Client: The target is a PilZ domain-containing protein from Bacillaceae: MADERRIEPFRYSFNEPLPGFYNKKLSPNISGPLQVKDISLNGLRFSCDENPDLSMKDEVLLSFIYHKETYSAEGRIIWISSDNRTMTCGVNVFMFPESLRNEIYRLGESLNKNKNFI

The starting nanobody, numbered sequentially like the target, is: QVQLVESGGGSVQPGGSLRLSCVVSGYTGSRPFSGWFRQVPGKGLEWVSGINTVGGTKYYADSVKGRFTISQDNAKNTVYLQMNSLKPEDTAMYYCAAFGFDYDDFVSHLYWGKGTQVTVSS

Predicted complex (target, then binder):
């Protein structure tokens, strides 16, 4: 049951990026490994090898491992930053699974322990 | 139900070679990507190499490019990682992964195995 008084978590940056994979929706040939750099209730940021077939506004299916659990997300790329070999993508996530949303809340509470949000 | 079984790990001296194998069983869905990640104890997971099983495109982390080669045998549901010119920093538990998804609800599935240990030391 959601508590209407809960605080939206800060963007949580992982000390060691989380490994996973992406697939461009409806394009099974356009996939690859990724590393999740940070996460919030609204989205996530991942990095991967430069892939010219992955563009702004593409919808993607994502999967990654955290604490030996696999999590999935679906979203749209809203920005890309590229260098010679690496691209970083910001994703607006349409819906997180409930278990992942709960974990994001826990991570946010951990970061805000010295602030009185409640 | 879905099982990924890694094999081929072991101990070698620096400069040596190993070939890892991963057999996938019990998978009946679309699986467009297979690959490997590794973990040094006390550190996070790191992807190593991957292959798009439909188009055959291969991916490598910078740290292994030119030394590792991924391949597949779809008739045997097996993915291989040939590891050459091994270095002490390659010491890790190596996990096989299979990535797929269900178009009905657009849920991604990532399965991974129990791992096989690779140790590179003199």
């Amino acid at each position: 049951m959601a508590d209407e008084r809960r605080i939206e978590p800060f963007r949580y940056s992982f000390n060691e990026p989380l490994p996973g994979f992406y697939n461009k929706k409806l394009s099974p040939n356009i996939s690859g490994p990724l590393q999740v750099k940070d996460i919030s209730l609204n989205g996530l940021r991942f990095s991967c090898d430069e892939n010219p077939d992955l563009s702004m506004k593409d919808e993607v299916l994502l999967s990654f491992i955290y604490h030996k659990e696999t999590y999935s997300a679906e979203g749209r790329i809203i920005w890309i930053s590229s260098d010679n070999r690496t691209m970083t993508c910001g994703v607006n996530v349409f819906m997180f699974p409930e278990s992942l949303r709960n974990e994001i809340y826990r991570l946010g509470e951990s970061l805000n322990k010295n602030k009185n949000f409640i | 139900q879905v099982q990924l079984v890694e094999s081929g790990g072991g101990s070698v001296q620096p400069g040596g070679s190993l070939r890892l194998s991963c057999v996938v069983s019990g998978y009946t869905g679309s699986r467009p990507f297979s690959g490997w990640f590794r973990q040094v104890p006390g550190k996070g997971l790191e992807w190593v190499s991957g292959i798009n099983t439909v188009g055959g495109t291969k991916y490598y982390a910078d740290s292994v490019k030119g030394r590792f080669t991924i391949s597949q045998d779809n008739a045997k549901n097996t993915v291989y990682l040939q590891m050459n010119s091994l270095k002490p920093e390659d010491t890790a538990m190596y996990y096989c992964a299979a990535f797929g998804f269900d178009y009905d609800d657009f849920v991604s599935h990532l399965y991974w195995g129990k791992g096989t240990q690779v140790t590179v030391s003199s």

Consultant: Every gain, loss or unchanged result here, like every structure, is a computational estimate rather than a measurement.

Client: What does V107S, in the binder's CDR3, do?

Consultant: Predicted binding is about the same. Valine has no steady target contact, and serine only grazes target L61. The starting design remains our baseline, the best design so far.

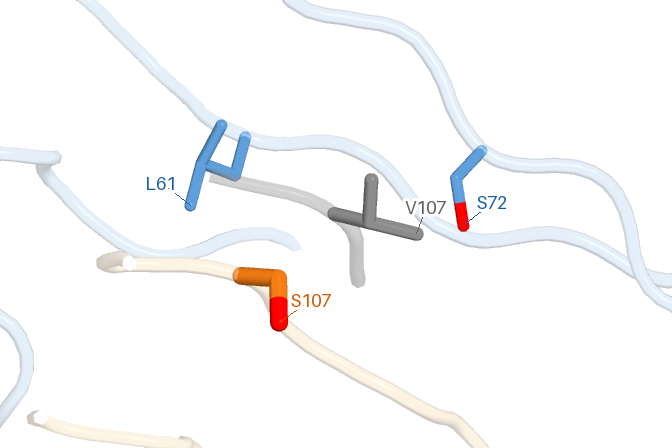
V107S near target L61 and S72, with the old side chain gray, the new one orange and target residues blue. In every panel, a dashed line is a polar contact in that particular model; the text counts only contacts that most of the models share.

Client: What about Y59F in CDR2 with F101G in CDR3?

Consultant: The pair leaves predicted binding level, so the baseline stands. Position 59 still packs against target P33 but loses target G32 and a hydrogen bond to the target's S31 backbone. Glycine gives up target L61, and binder L110 loses its backbone hydrogen bond to target T70. These contacts appear dispensable here.

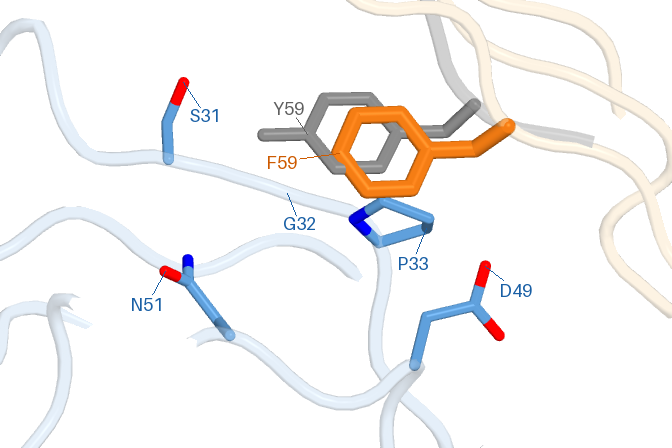
Y59F beside target S31, G32 and P33.

Client: And L110N in CDR3?

Consultant: Predicted binding is far weaker. Leucine lies against target F21, S63, F64, I65 and T70; with asparagine, the binder cannot be placed reliably. A polar amide probably suits this largely hydrophobic patch poorly.

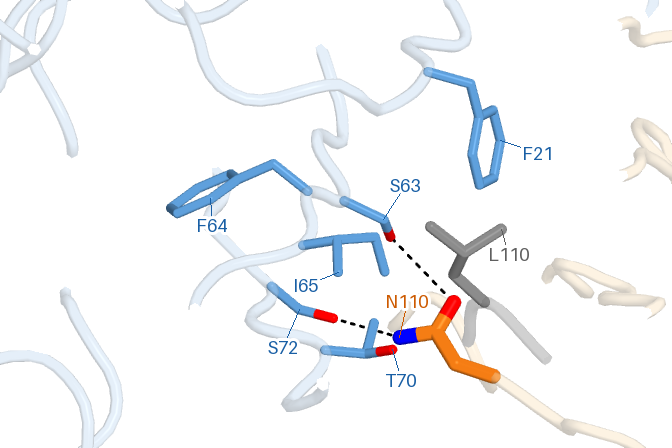
L110N with target F21, F64 and I65.

Client: How does nearby S108L fare?

Consultant: It also gives far weaker predicted binding. The serine's backbone hydrogen-bonds to target S72, whereas the variant has no trustworthy bound structure. Leucine has the same backbone groups, so that contact doesn't explain the drop.

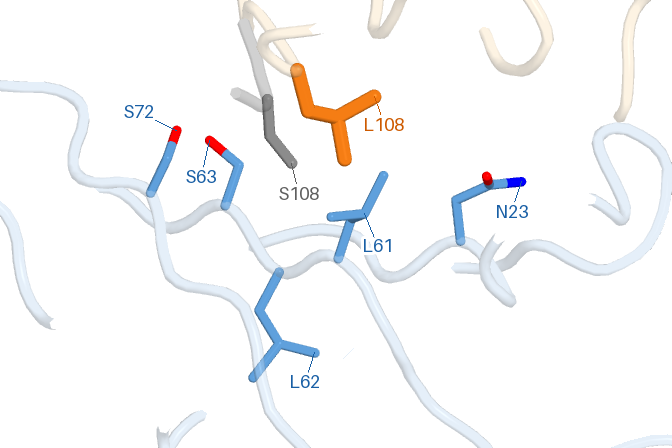
S108L near target L61 and S72.

Client: What happens with G55A in CDR2?

Consultant: Binding is predicted to be weaker. Glycine only brushes target N29, and with alanine the binder's placement is uncertain. The loop may need a backbone shape that glycine adopts more easily.

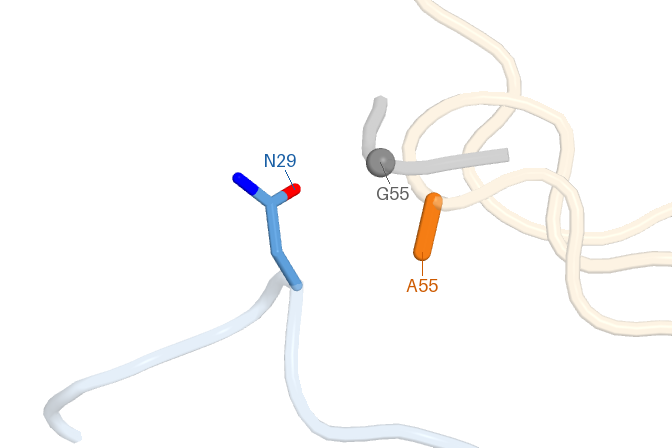
G55A next to target N29.

Client: And G55L together with S108G?

Consultant: Predicted binding comes out weaker. The original residues meet target N29 and S72, respectively, but there is no dependable new complex to compare. This fits a preference for glycine at 55, though either substitution could contribute.

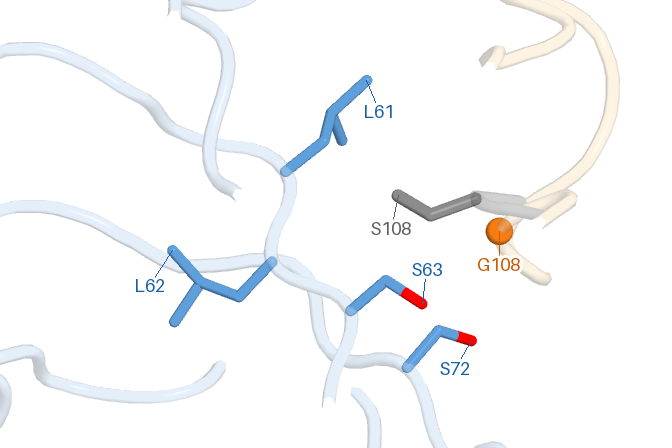
S108G near target L61, S63 and S72.

Client: What does F99H do in CDR3?

Consultant: It makes predicted binding far stronger and becomes the baseline. Like phenylalanine, histidine packs against target F21, Y22 and N23, but it also reaches target L62 and hydrogen-bonds to target N23 and S63. A ring with polar nitrogens plausibly suits this mixed aromatic and polar surface. Elsewhere, binder P32, F101 and F106 gain packing, while binder S108 and L110 lose backbone hydrogen bonds.

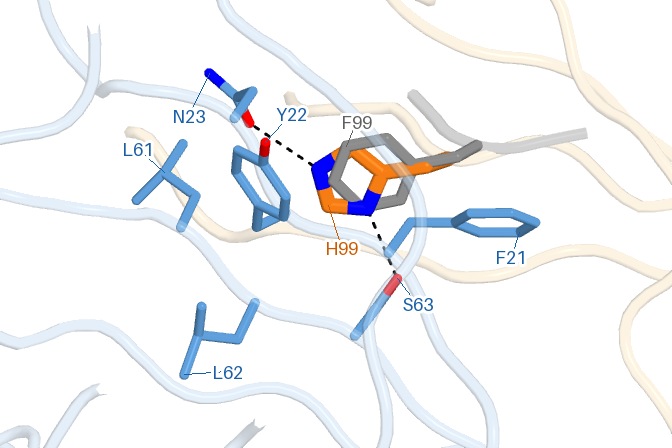
F99H among target F21, Y22, N23 and S63.

Client: How about F33M in CDR1?

Consultant: Predicted binding is stronger, and M33 joins H99 in the baseline. Both old and new side chains touch target F21, S31, G32 and P33, so flexible methionine may simply fit that surface better. Other contacts shift too: binder Y59 gains target G32 and D49, and binder F106 moves from target L61 to L26.

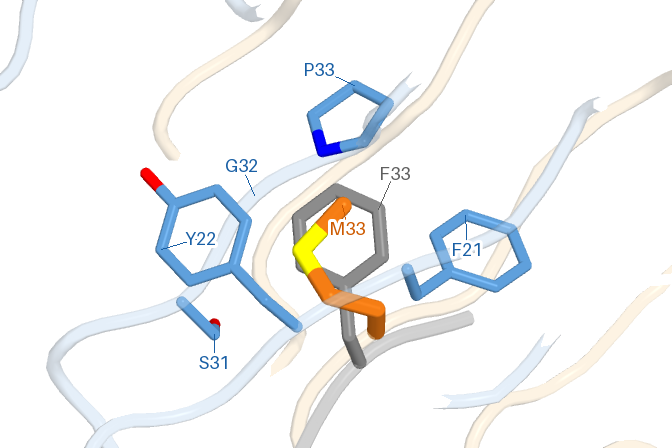
F33M against target F21, S31, G32 and P33.

Client: What follows from F101R and Y103F, both in CDR3?

Consultant: Together they give weaker predicted binding. Arginine keeps target L61 but loses target P28, and position 103 loses its faint touch on that proline. Binder M33 and H99 also shed some packing. That loosening may be the cause, but this round cannot separate the substitutions.

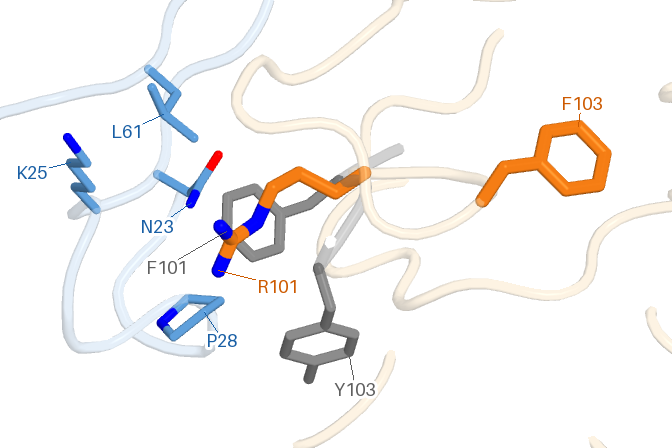
F101R and Y103F near target P28 and L61.

Client: And V107K?

Consultant: Predicted binding hardly moves, and the baseline stays. Valine has no lasting contact, lysine merely skims target L61, and binder F106 loses target L26. As with serine, the position seems peripheral.

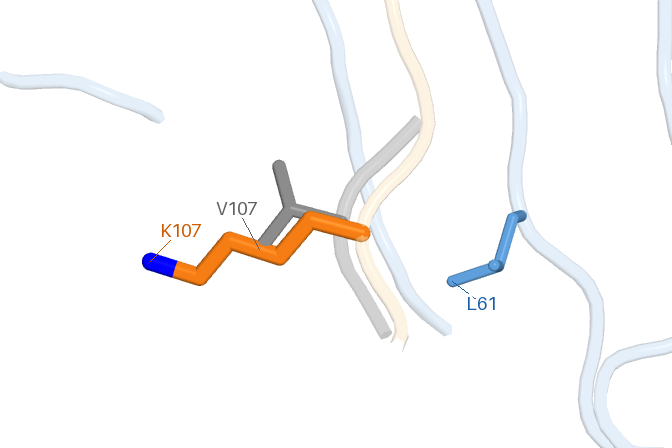
V107K beside target L61.

Client: What about D104E in CDR3?

Consultant: There is no appreciable change in predicted binding, so D104 is retained. Both residues are acidic, and neither steadily engages the target.

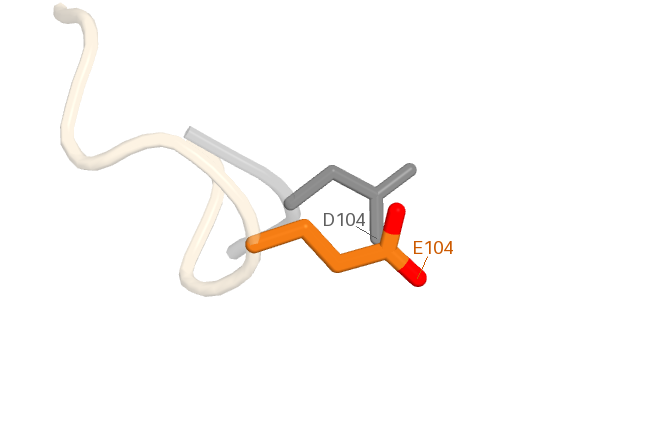
D104E, with no target residue close enough to draw.

Client: How do P32S in CDR1 and H99Q fare together?

Consultant: The prediction is weaker binding. Proline's packing against target N23 and P28 fades to glancing contact with serine. Glutamine keeps target F21, hydrogen-bonding to its backbone and to target S63, but loses target Y22, N23 and L62. Hydrogen bonds alone may not replace histidine's ring, although P32S could share the blame.

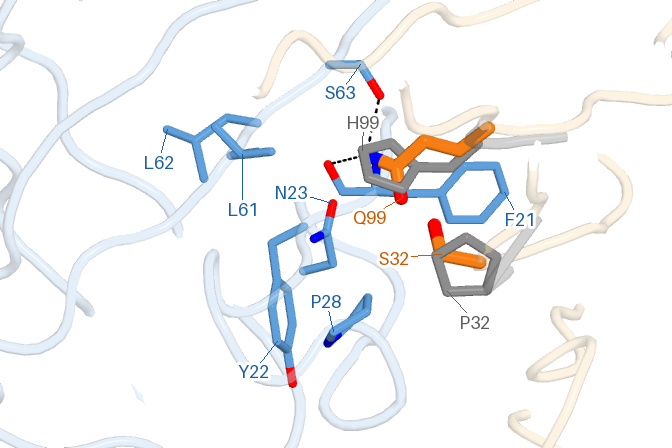
H99Q and P32S with target F21, N23, P28 and S63.

Client: And F106P with L110I in CDR3?

Consultant: Predicted binding is weaker with this pair. Phenylalanine rests on target K25 and L26, whereas proline scarcely reaches target L61. Isoleucine keeps most of leucine's partners but misses target F64, and binder M33 and H99 lose some packing. Either the lost ring or the altered branching could matter.

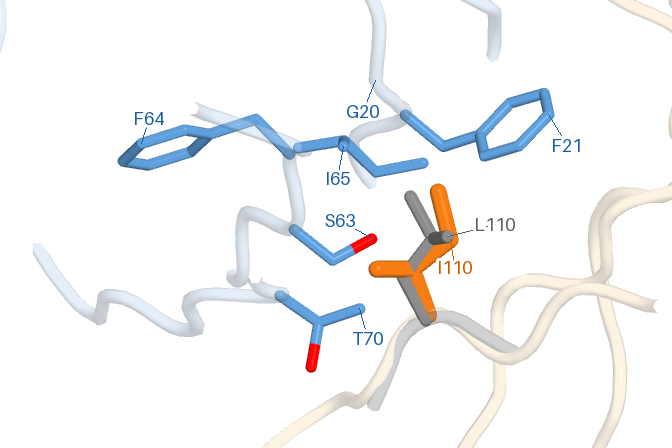
L110I among target F21, F64, I65 and T70.

Client: What about M33P with Y59S?

Consultant: This round ends in far weaker predicted binding. Methionine and tyrosine both cover the target's S31 to P33 stretch, and without them no reliable arrangement emerges. Proline might distort CDR1, and serine might be too small to replace the ring.

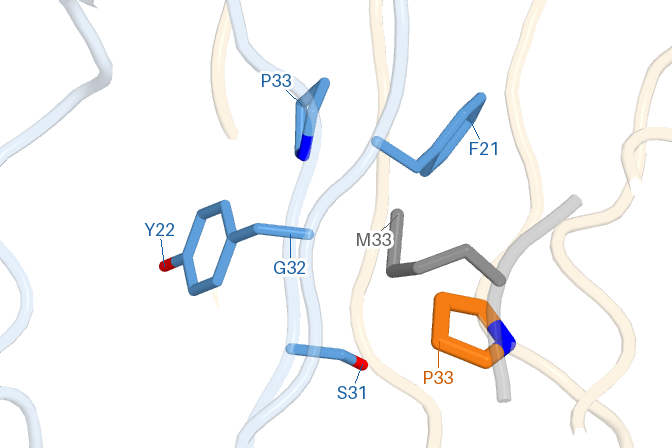
M33P beside target F21, S31, G32 and P33.

Client: What does S30G do in CDR1?

Consultant: It leaves predicted binding essentially unchanged and is not kept. Serine's marginal touch on target P28 disappears, as does binder P32's packing there, while binder F106 trades target L26 for L61. This edge seems tolerant of small rearrangements.

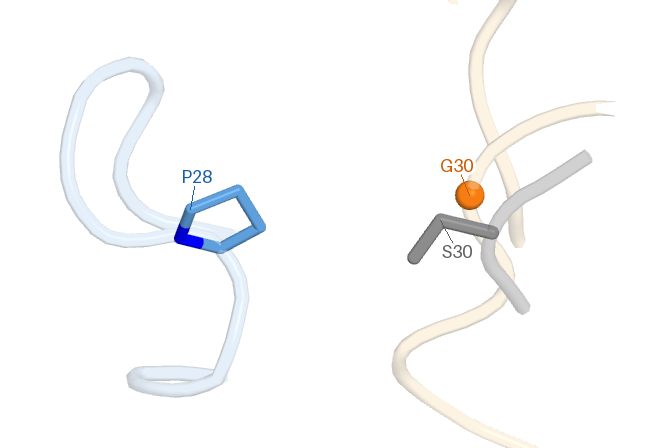
S30G near target P28.

Client: And Y59L on its own?

Consultant: Weaker binding is predicted. Leucine retains target P33 but loses target G32, D49 and the hydrogen bond to the target's S31 backbone; binder P32 and H99 lose some packing too. Since phenylalanine is tolerated in an earlier pair, the aromatic ring may matter more than the hydroxyl.

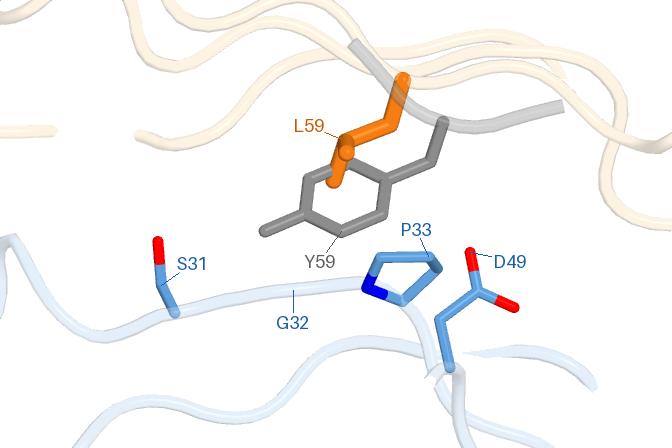
Y59L with target S31, G32, P33 and D49.

Client: How does S108F compare?

Consultant: Predicted binding holds steady, so serine stays. In this baseline, serine touches target L61 and hydrogen-bonds to the target's L62 backbone and S72. Phenylalanine keeps target L61 and S72 and swaps L62 for packing on target N23, while binder F101 and F106 lose contacts. Gains may offset losses, and size alone seems not to explain S108L on the earlier baseline.

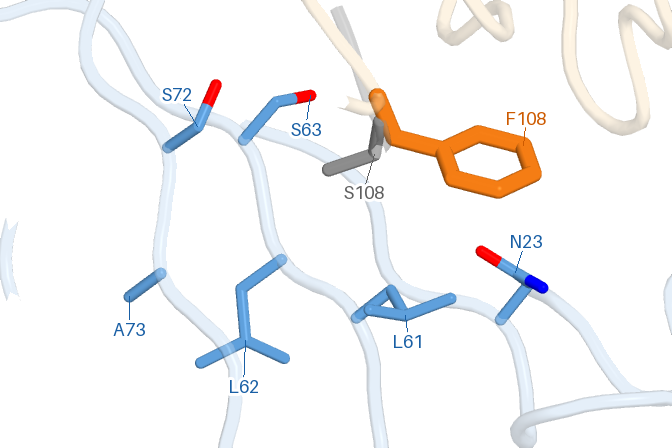
S108F near target N23, L61, L62 and S72.

Client: What about G100L with H109Y in CDR3?

Consultant: Predicted binding is stronger, and both enter the baseline. The direct contacts don't explain why: position 100 has no steady target partner before or after, and 109 only grazes target S63 and S72 either way. Binder S108 gains a hydrogen bond to target N23, while binder P32, Y59 and H99 lose some packing. The loop may settle differently, but neither substitution can be credited alone.

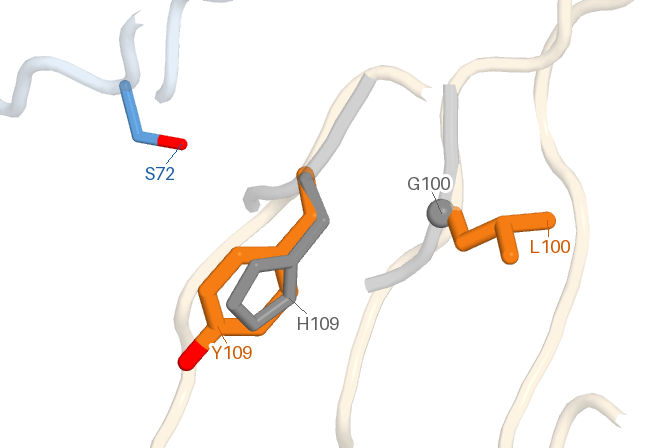
H109Y and G100L with target S72.

Client: Which design is best overall?

Consultant: The one carrying F33M, F99H, G100L and H109Y, with a confidently modelled interface and far stronger predicted binding than the start: QVQLVESGGGSVQPGGSLRLSCVVSGYTGSRPMSGWFRQVPGKGLEWVSGINTVGGTKYYADSVKGRFTISQDNAKNTVYLQMNSLKPEDTAMYYCAAHLFDYDDFVSYLYWGKGTQVTVSS

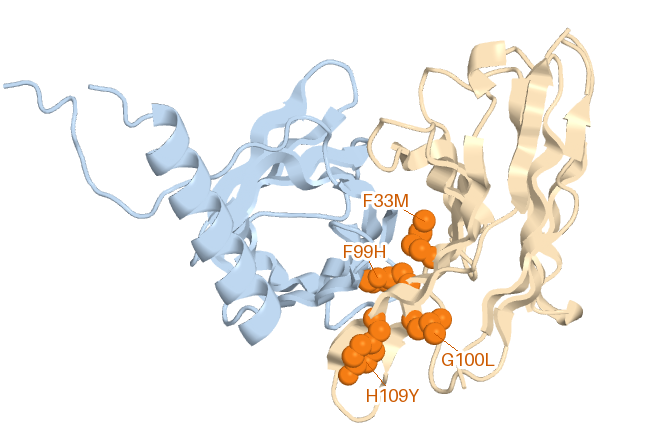
The whole final complex, target pale blue and binder pale orange, with side chains that differ from the start as orange spheres.

Client: So what does this target want from a binder?

Consultant: The predictions favor hydrophobic packing around target F21 and I65, with polar partners for target N23 and S63. On the binder, that means histidine at 99 for ring packing plus hydrogen bonds, methionine at 33, leucine at 110, an aromatic ring at 59 and glycine at 55. Framework residues F37, L45 and W112 also cover target I65, though their importance is untested. Binder L100 and Y109 are favored as a pair, while positions 30, 104 and 107 tolerate the changes tried.

The predictions disfavor asparagine at 110, leucine at 108 or 59, and alanine at 55. Less certainly, because the evidence comes from paired substitutions, they also argue against proline at 33 or 106 and glutamine at 99.